User: The target is a bacterial VRR-NUC domain-containing protein, possibly just one domain of it, and the binder is a nanobody.

Target sequence: MSEKEWMAQVLQLADLLGWLCYHTHDSRRSREGFPDLVLAKAGRRTIFAELKTETGATTPAQDRWIATLRAAGDRVFVWRPADLLEVAQTLRE

Starting nanobody: QVQLQESGGGLVQAGGSLRLTCALSERPFRILLTGWFRQPPGKEREFVASLFRSTGSTHYTDSVKGRFTISRDNAENTLYLQMNSLKTEDTAVYYCAAYGGTGGGRDEVFTYWGQGTQVTVSS

Where is the site?

Advisor: It is mostly helical, running from E5 to L17 and from P81 to R92 of the target, with M1, S2 and E54 in loops. Numbering is sequential along each chain, not by an antibody scheme. All structures and binding effects here are computed, and none is measured in a laboratory.

User: With the starting nanobody as the reference, does A to G at position 98 make it bind less well?

Advisor: Yes, it is predicted to bind far less well. The binder's A98, in CDR3, only grazes target L85, and with glycine no reliable complex emerges. So slight a contact hardly explains the loss; glycine may loosen the base of the loop.

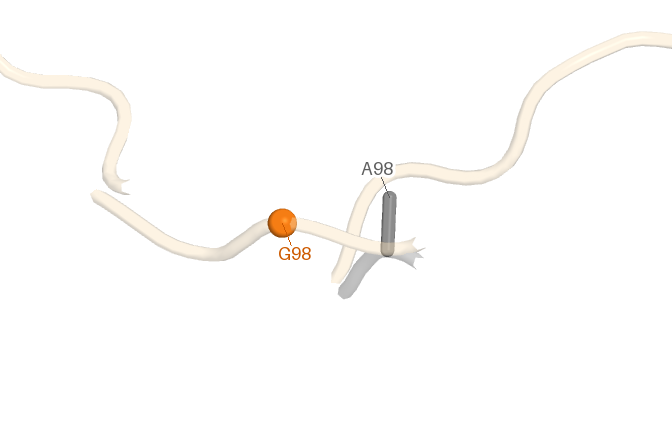
A to G at position 98, with no target residue near enough to draw; close-ups show old side chains gray, new ones orange and target residues blue. These views use one predicted model apiece and draw its polar contacts as dashes; the discussion ignores those that don't recur across predictions.

User: After S to G at position 50 and F to A at position 52, how well does it bind?

Advisor: Probably much less well than before. In CDR2, S50 hydrogen-bonds to target Q9, while F52 rests against target Q9, Q12 and L13. The candidate lacks both hydroxyl and ring and has no dependable placement. Either loss could be responsible.

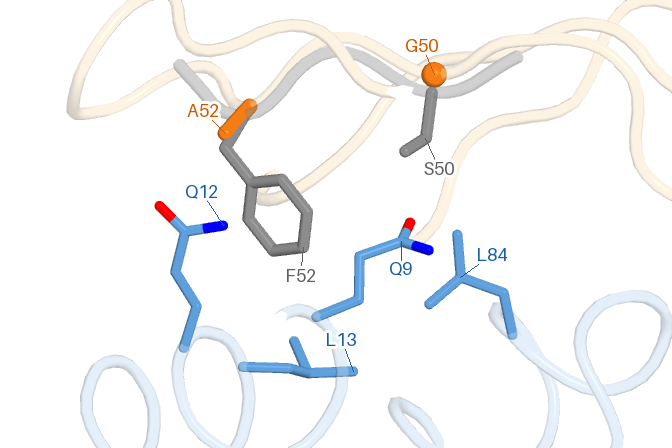
S to G at position 50 and F to A at position 52, overlaid on the reference pose, with target Q9, Q12, L13 and L84.

User: What is the expected outcome of S to W at position 54 with Y to L at position 99?

Advisor: Binding is likely to be severely impaired. The binder's S54, in CDR2, brushes target L16, and Y99, in CDR3, lies against target L17, A88 and R92. The candidate's position on the target is uncertain. Tryptophan may crowd the edge of the site, or leucine may be a poor replacement for a flat ring.

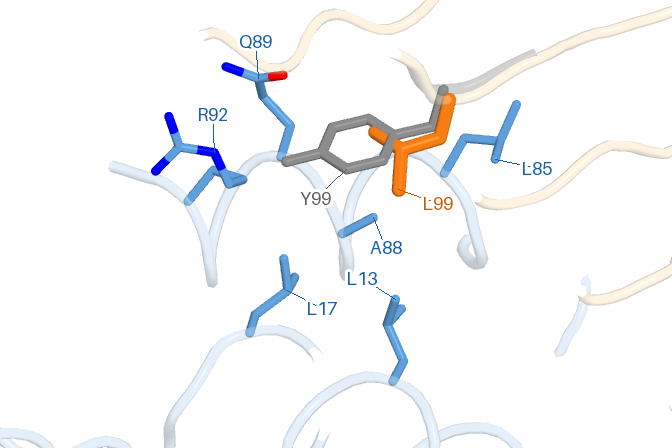
Y to L at position 99, with target L13, L17, L85, A88, Q89 and R92.

User: Does L to S at position 33, together with R to K at position 106, hurt or help?

Advisor: It hurts badly in the prediction. L33, in CDR1, makes hydrophobic contact with target L13 and L84, whereas R106, in CDR3, has no consistent partner. No convincing complex forms. A small polar serine would cover those leucines poorly, though this pair alone cannot assign the blame.

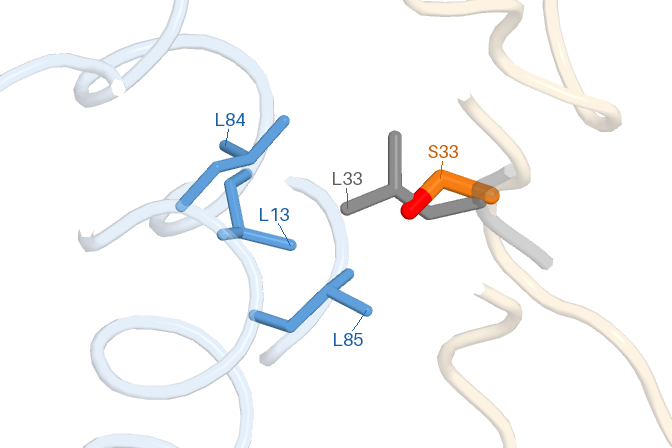
L to S at position 33, overlaid on the reference pose, with target L13, L84 and L85.

User: Would D to N at position 107 be preferred over the reference?

Advisor: No, neither is predicted to bind better. Aspartate and asparagine at this CDR3 position both just skim target R92, so the negative charge seems to add little. Elsewhere, the binder's D62 stops resting against target M1. The reference stays.

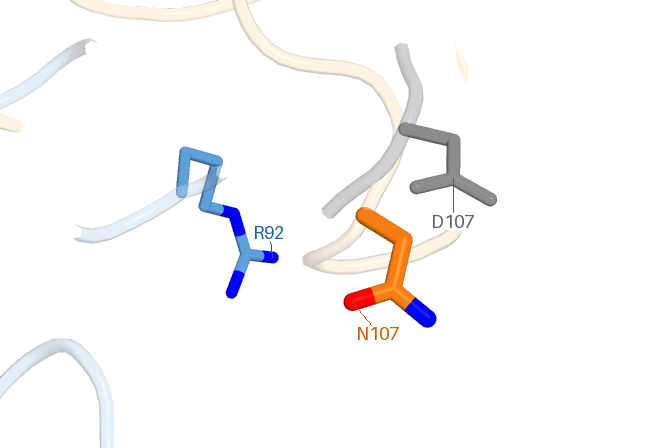
D to N at position 107, with target R92.

User: Is binding worse or better with S to D at position 50 and R to V at position 106?

Advisor: Far worse, as modelled. The binder's S50 has its hydrogen bond to target Q9, R106 has no lasting contact, and the candidate finds no settled pose. Burying a charged aspartate near target L84 could be costly, but the two effects are not separated.

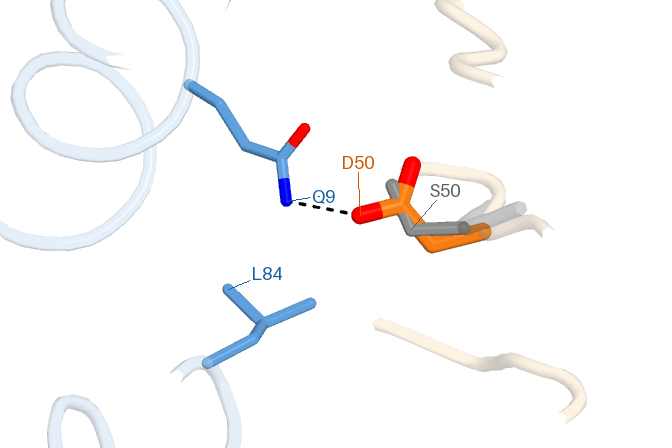
S to D at position 50, with target Q9 and L84.

User: Does the candidate with Y to R at position 112 bind less well than the reference?

Advisor: No, it is expected to bind about as well. Neither side chain at this CDR3 position keeps a contact with the target, which may be why such different chemistry is tolerated. It is not carried forward.

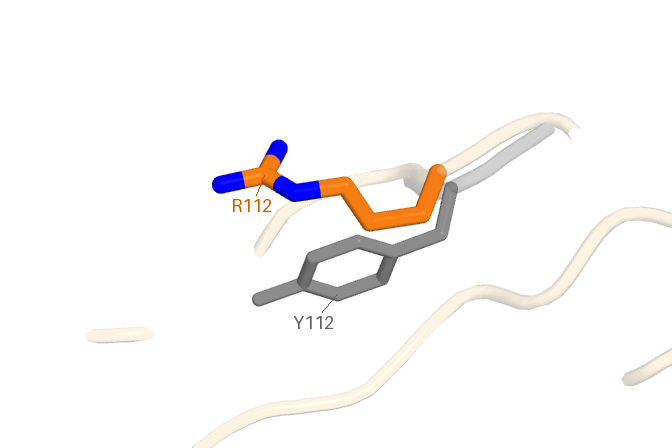
Y to R at position 112, with no target residue near enough to draw.

User: How well does it bind after L to V at position 33?

Advisor: Probably about as well as before. Leucine sits firmly against target L13 and L84, while the shorter valine only lightly meets L13, L16, L84 and L85. The binder's R45 gains a salt bridge with target E86 and T111 a hydrogen bond to the backbone of target L85, while D62 no longer leans on target M1. These shifts may balance out. The reference keeps leucine.

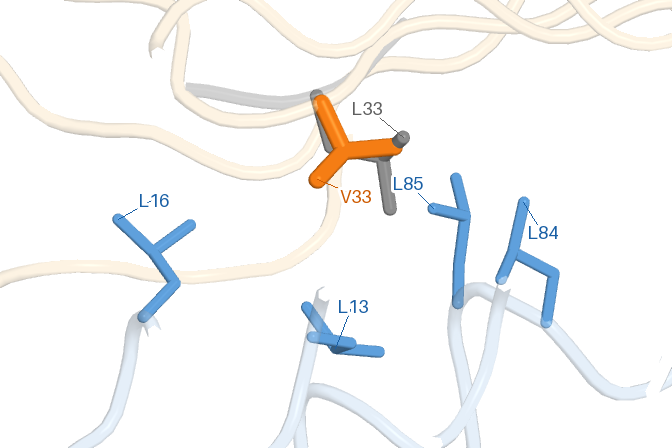
L to V at position 33, with target L13, L16, L84 and L85.

User: What outcome is expected from V to A at position 109 with F to Q at position 110?

Advisor: Binding is likely improved, and this candidate becomes the reference. In CDR3, V109 presses against target R92 and hydrogen-bonds to it through the backbone; alanine keeps only the bond. F110 has no regular contact, whereas glutamine just reaches target Q89 and R92. A smaller residue and a polar neighbor may suit this polar helix end, but neither can be credited alone.

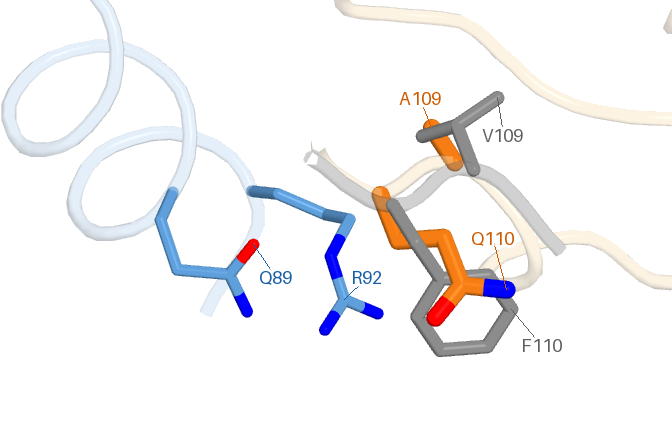
V to A at position 109 and F to Q at position 110, with target Q89 and R92.

User: Does L to W at position 33 with S to V at position 57 help or hurt?

Advisor: It is predicted to hurt greatly. In the new reference, L33 sits against target L84, and S57, in CDR2, hydrogen-bonds to target Q12. The candidate cannot be placed with confidence. Tryptophan may be too bulky, and valine has no hydroxyl to offer Q12; either could matter.

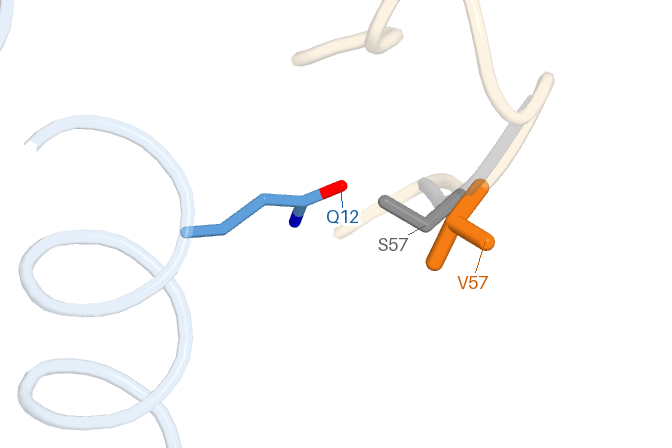
S to V at position 57, overlaid on the reference pose, with target Q12.

User: Would Y to T at position 99 be preferred for engaging the target?

Advisor: No, the reference is predicted to bind better. The tyrosine spans target L17, A88 and R92, whereas threonine contacts L85 and hydrogen-bonds to R92. The binder's L32 now meets target L13 and L17, and the backbone of G100 bonds to R92, but D107 and A109 lose their backbone bonds to that arginine. The rearrangement apparently does not make up for the missing ring.

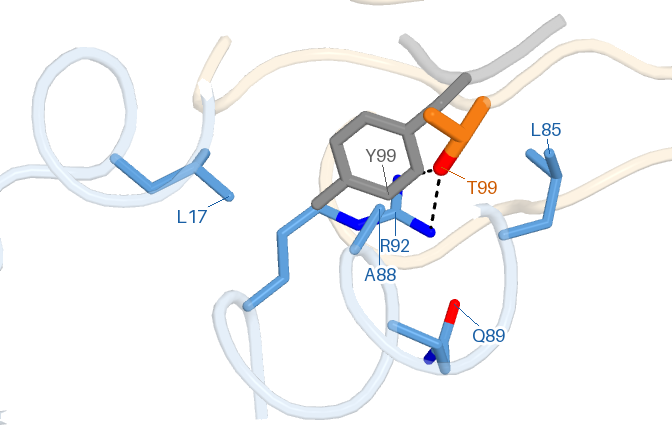
Y to T at position 99, with target L17, L85, A88, Q89 and R92.

User: Is binding better or worse with L to I at position 33 and S to K at position 50?

Advisor: The prediction is much worse. The reference has L33 against target L84 and S50 bonded to target Q9, while the candidate has no trustworthy pose. Since valine is tolerated at 33, the long, charged lysine is the likelier cause, though that is an inference.

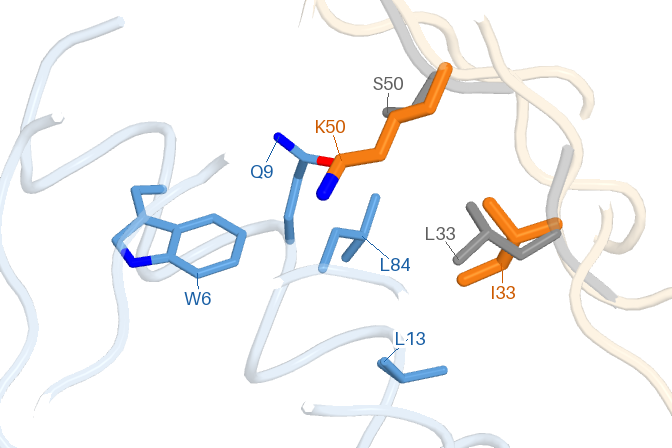
L to I at position 33 and S to K at position 50, overlaid on the reference pose, with target W6, Q9, L13 and L84.

User: Does Y to F at position 99 make it bind less well than the reference?

Advisor: No, it is predicted to bind better and becomes the reference. Phenylalanine keeps the tyrosine's contacts with target L17, A88 and R92. New backbone hydrogen bonds link the binder's F47 to target E54 and T111 to target Q89. Taken with the leucine and threonine candidates, this suggests the spot suits an aromatic ring, and one without a hydroxyl may settle in more easily.

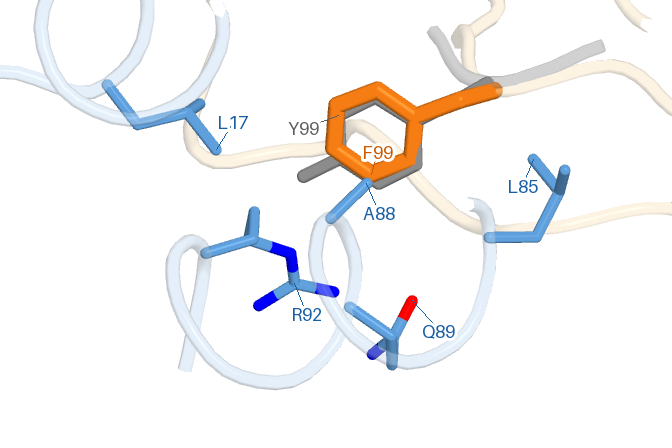
Y to F at position 99, with target L17, L85, A88, Q89 and R92.

User: After S to V at position 50, how well does it bind?

Advisor: Probably far less well. Valine cannot make the serine's hydrogen bond to target Q9, and no clear binding arrangement survives. This substitution comes alone, so position 50 itself is sensitive, plausibly to both the lost hydroxyl and the added bulk.

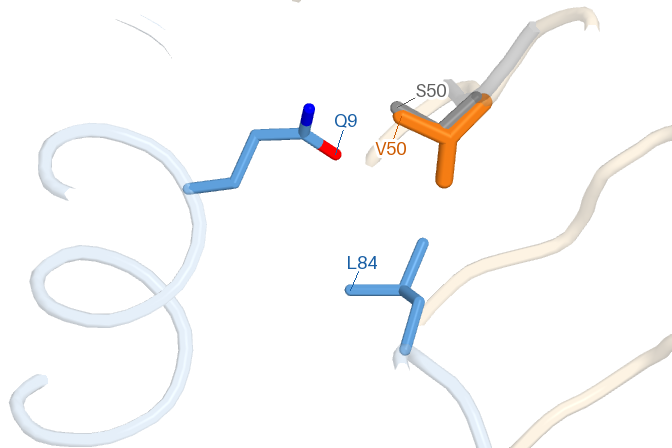
S to V at position 50, overlaid on the reference pose, with target Q9 and L84.

User: What is the expected result of S to Y at position 50?

Advisor: Binding is likely to be heavily impaired. Tyrosine lies against target L84 instead of bonding to Q9. The binder's H59 gains contact with target M1, and D107 a salt bridge with target K41. However, L33 leaves target L13, F37 leaves target A82, and F47 loses its bond to target E54. The ring seems to push the binder out of place. Every replacement tried here fits a need for a small, neutral hydrogen-bonding side chain.

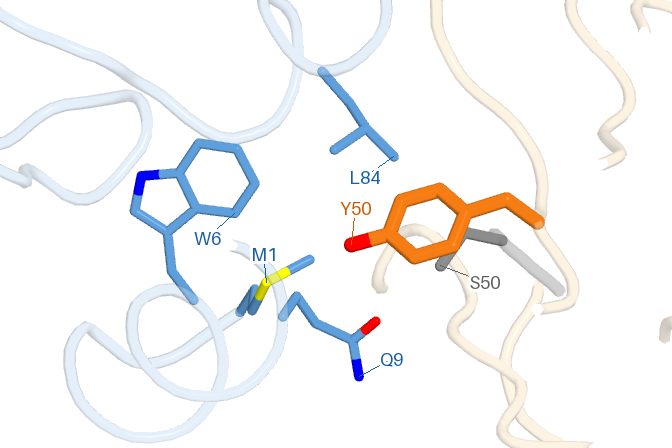
S to Y at position 50, with target M1, W6, Q9 and L84.

User: Does R to K at position 106, on its own, hurt or help?

Advisor: Neither, by the prediction, so arginine stays. In the current reference, R106 hydrogen-bonds to the backbone of target L16 and lies along L16 and L17. Lysine keeps the bond and the L16 contact, losing only L17. This points to serine at 33 as the cause of the earlier paired loss, although the reference has changed since.

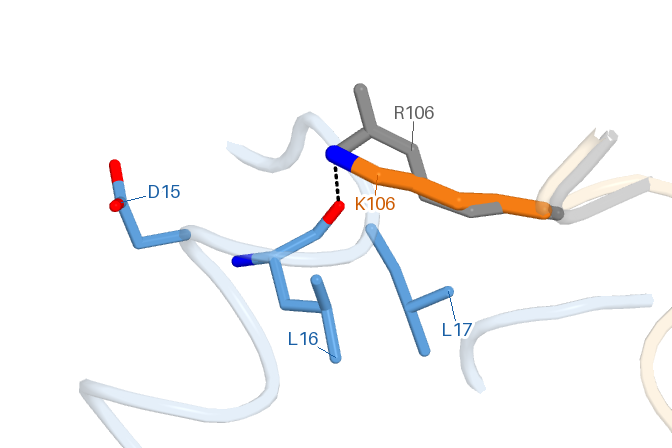
R to K at position 106, with target D15, L16 and L17.

User: Which design is best overall?

Advisor: The one carrying Y to F at position 99, V to A at position 109 and F to Q at position 110. It is predicted to bind far better than the start, with a confidently modelled interface.

Final sequence: QVQLQESGGGLVQAGGSLRLTCALSERPFRILLTGWFRQPPGKEREFVASLFRSTGSTHYTDSVKGRFTISRDNAENTLYLQMNSLKTEDTAVYYCAAFGGTGGGRDEAQTYWGQGTQVTVSS

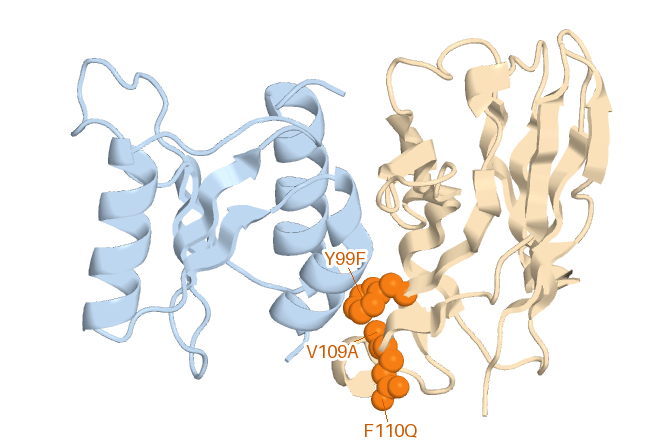
The whole final complex, with the target pale blue, the binder pale orange and side chains that differ from the start as orange spheres.

User: What does this target want from a binder?

Advisor: The predictions favor hydrophobic cover for its leucine-rich helices, bordered by hydrogen bonds. On the binder, that means leucine or valine at 33, near target L13 and L84, and phenylalanine at 99, against target L17, A88 and R92. The binder's F37, A97, T111 and W113 surround target L85, F47 covers target M1, P81 and L84, and R45 and K65 pair with target E86 and E5, though these positions are untested.

In CDR2, the predictions favor serine at 50 for target Q9, with F52 and the polar T55, S57 and H59 kept around target Q12. In CDR3, they favor alanine at 109 with glutamine at 110, and backbone hydrogen bonds to target R92. Positions 106, 107 and 112 tolerate the single substitutions tried. They disfavor replacing S50, glycine at 98, threonine at 99 and probably serine at 33.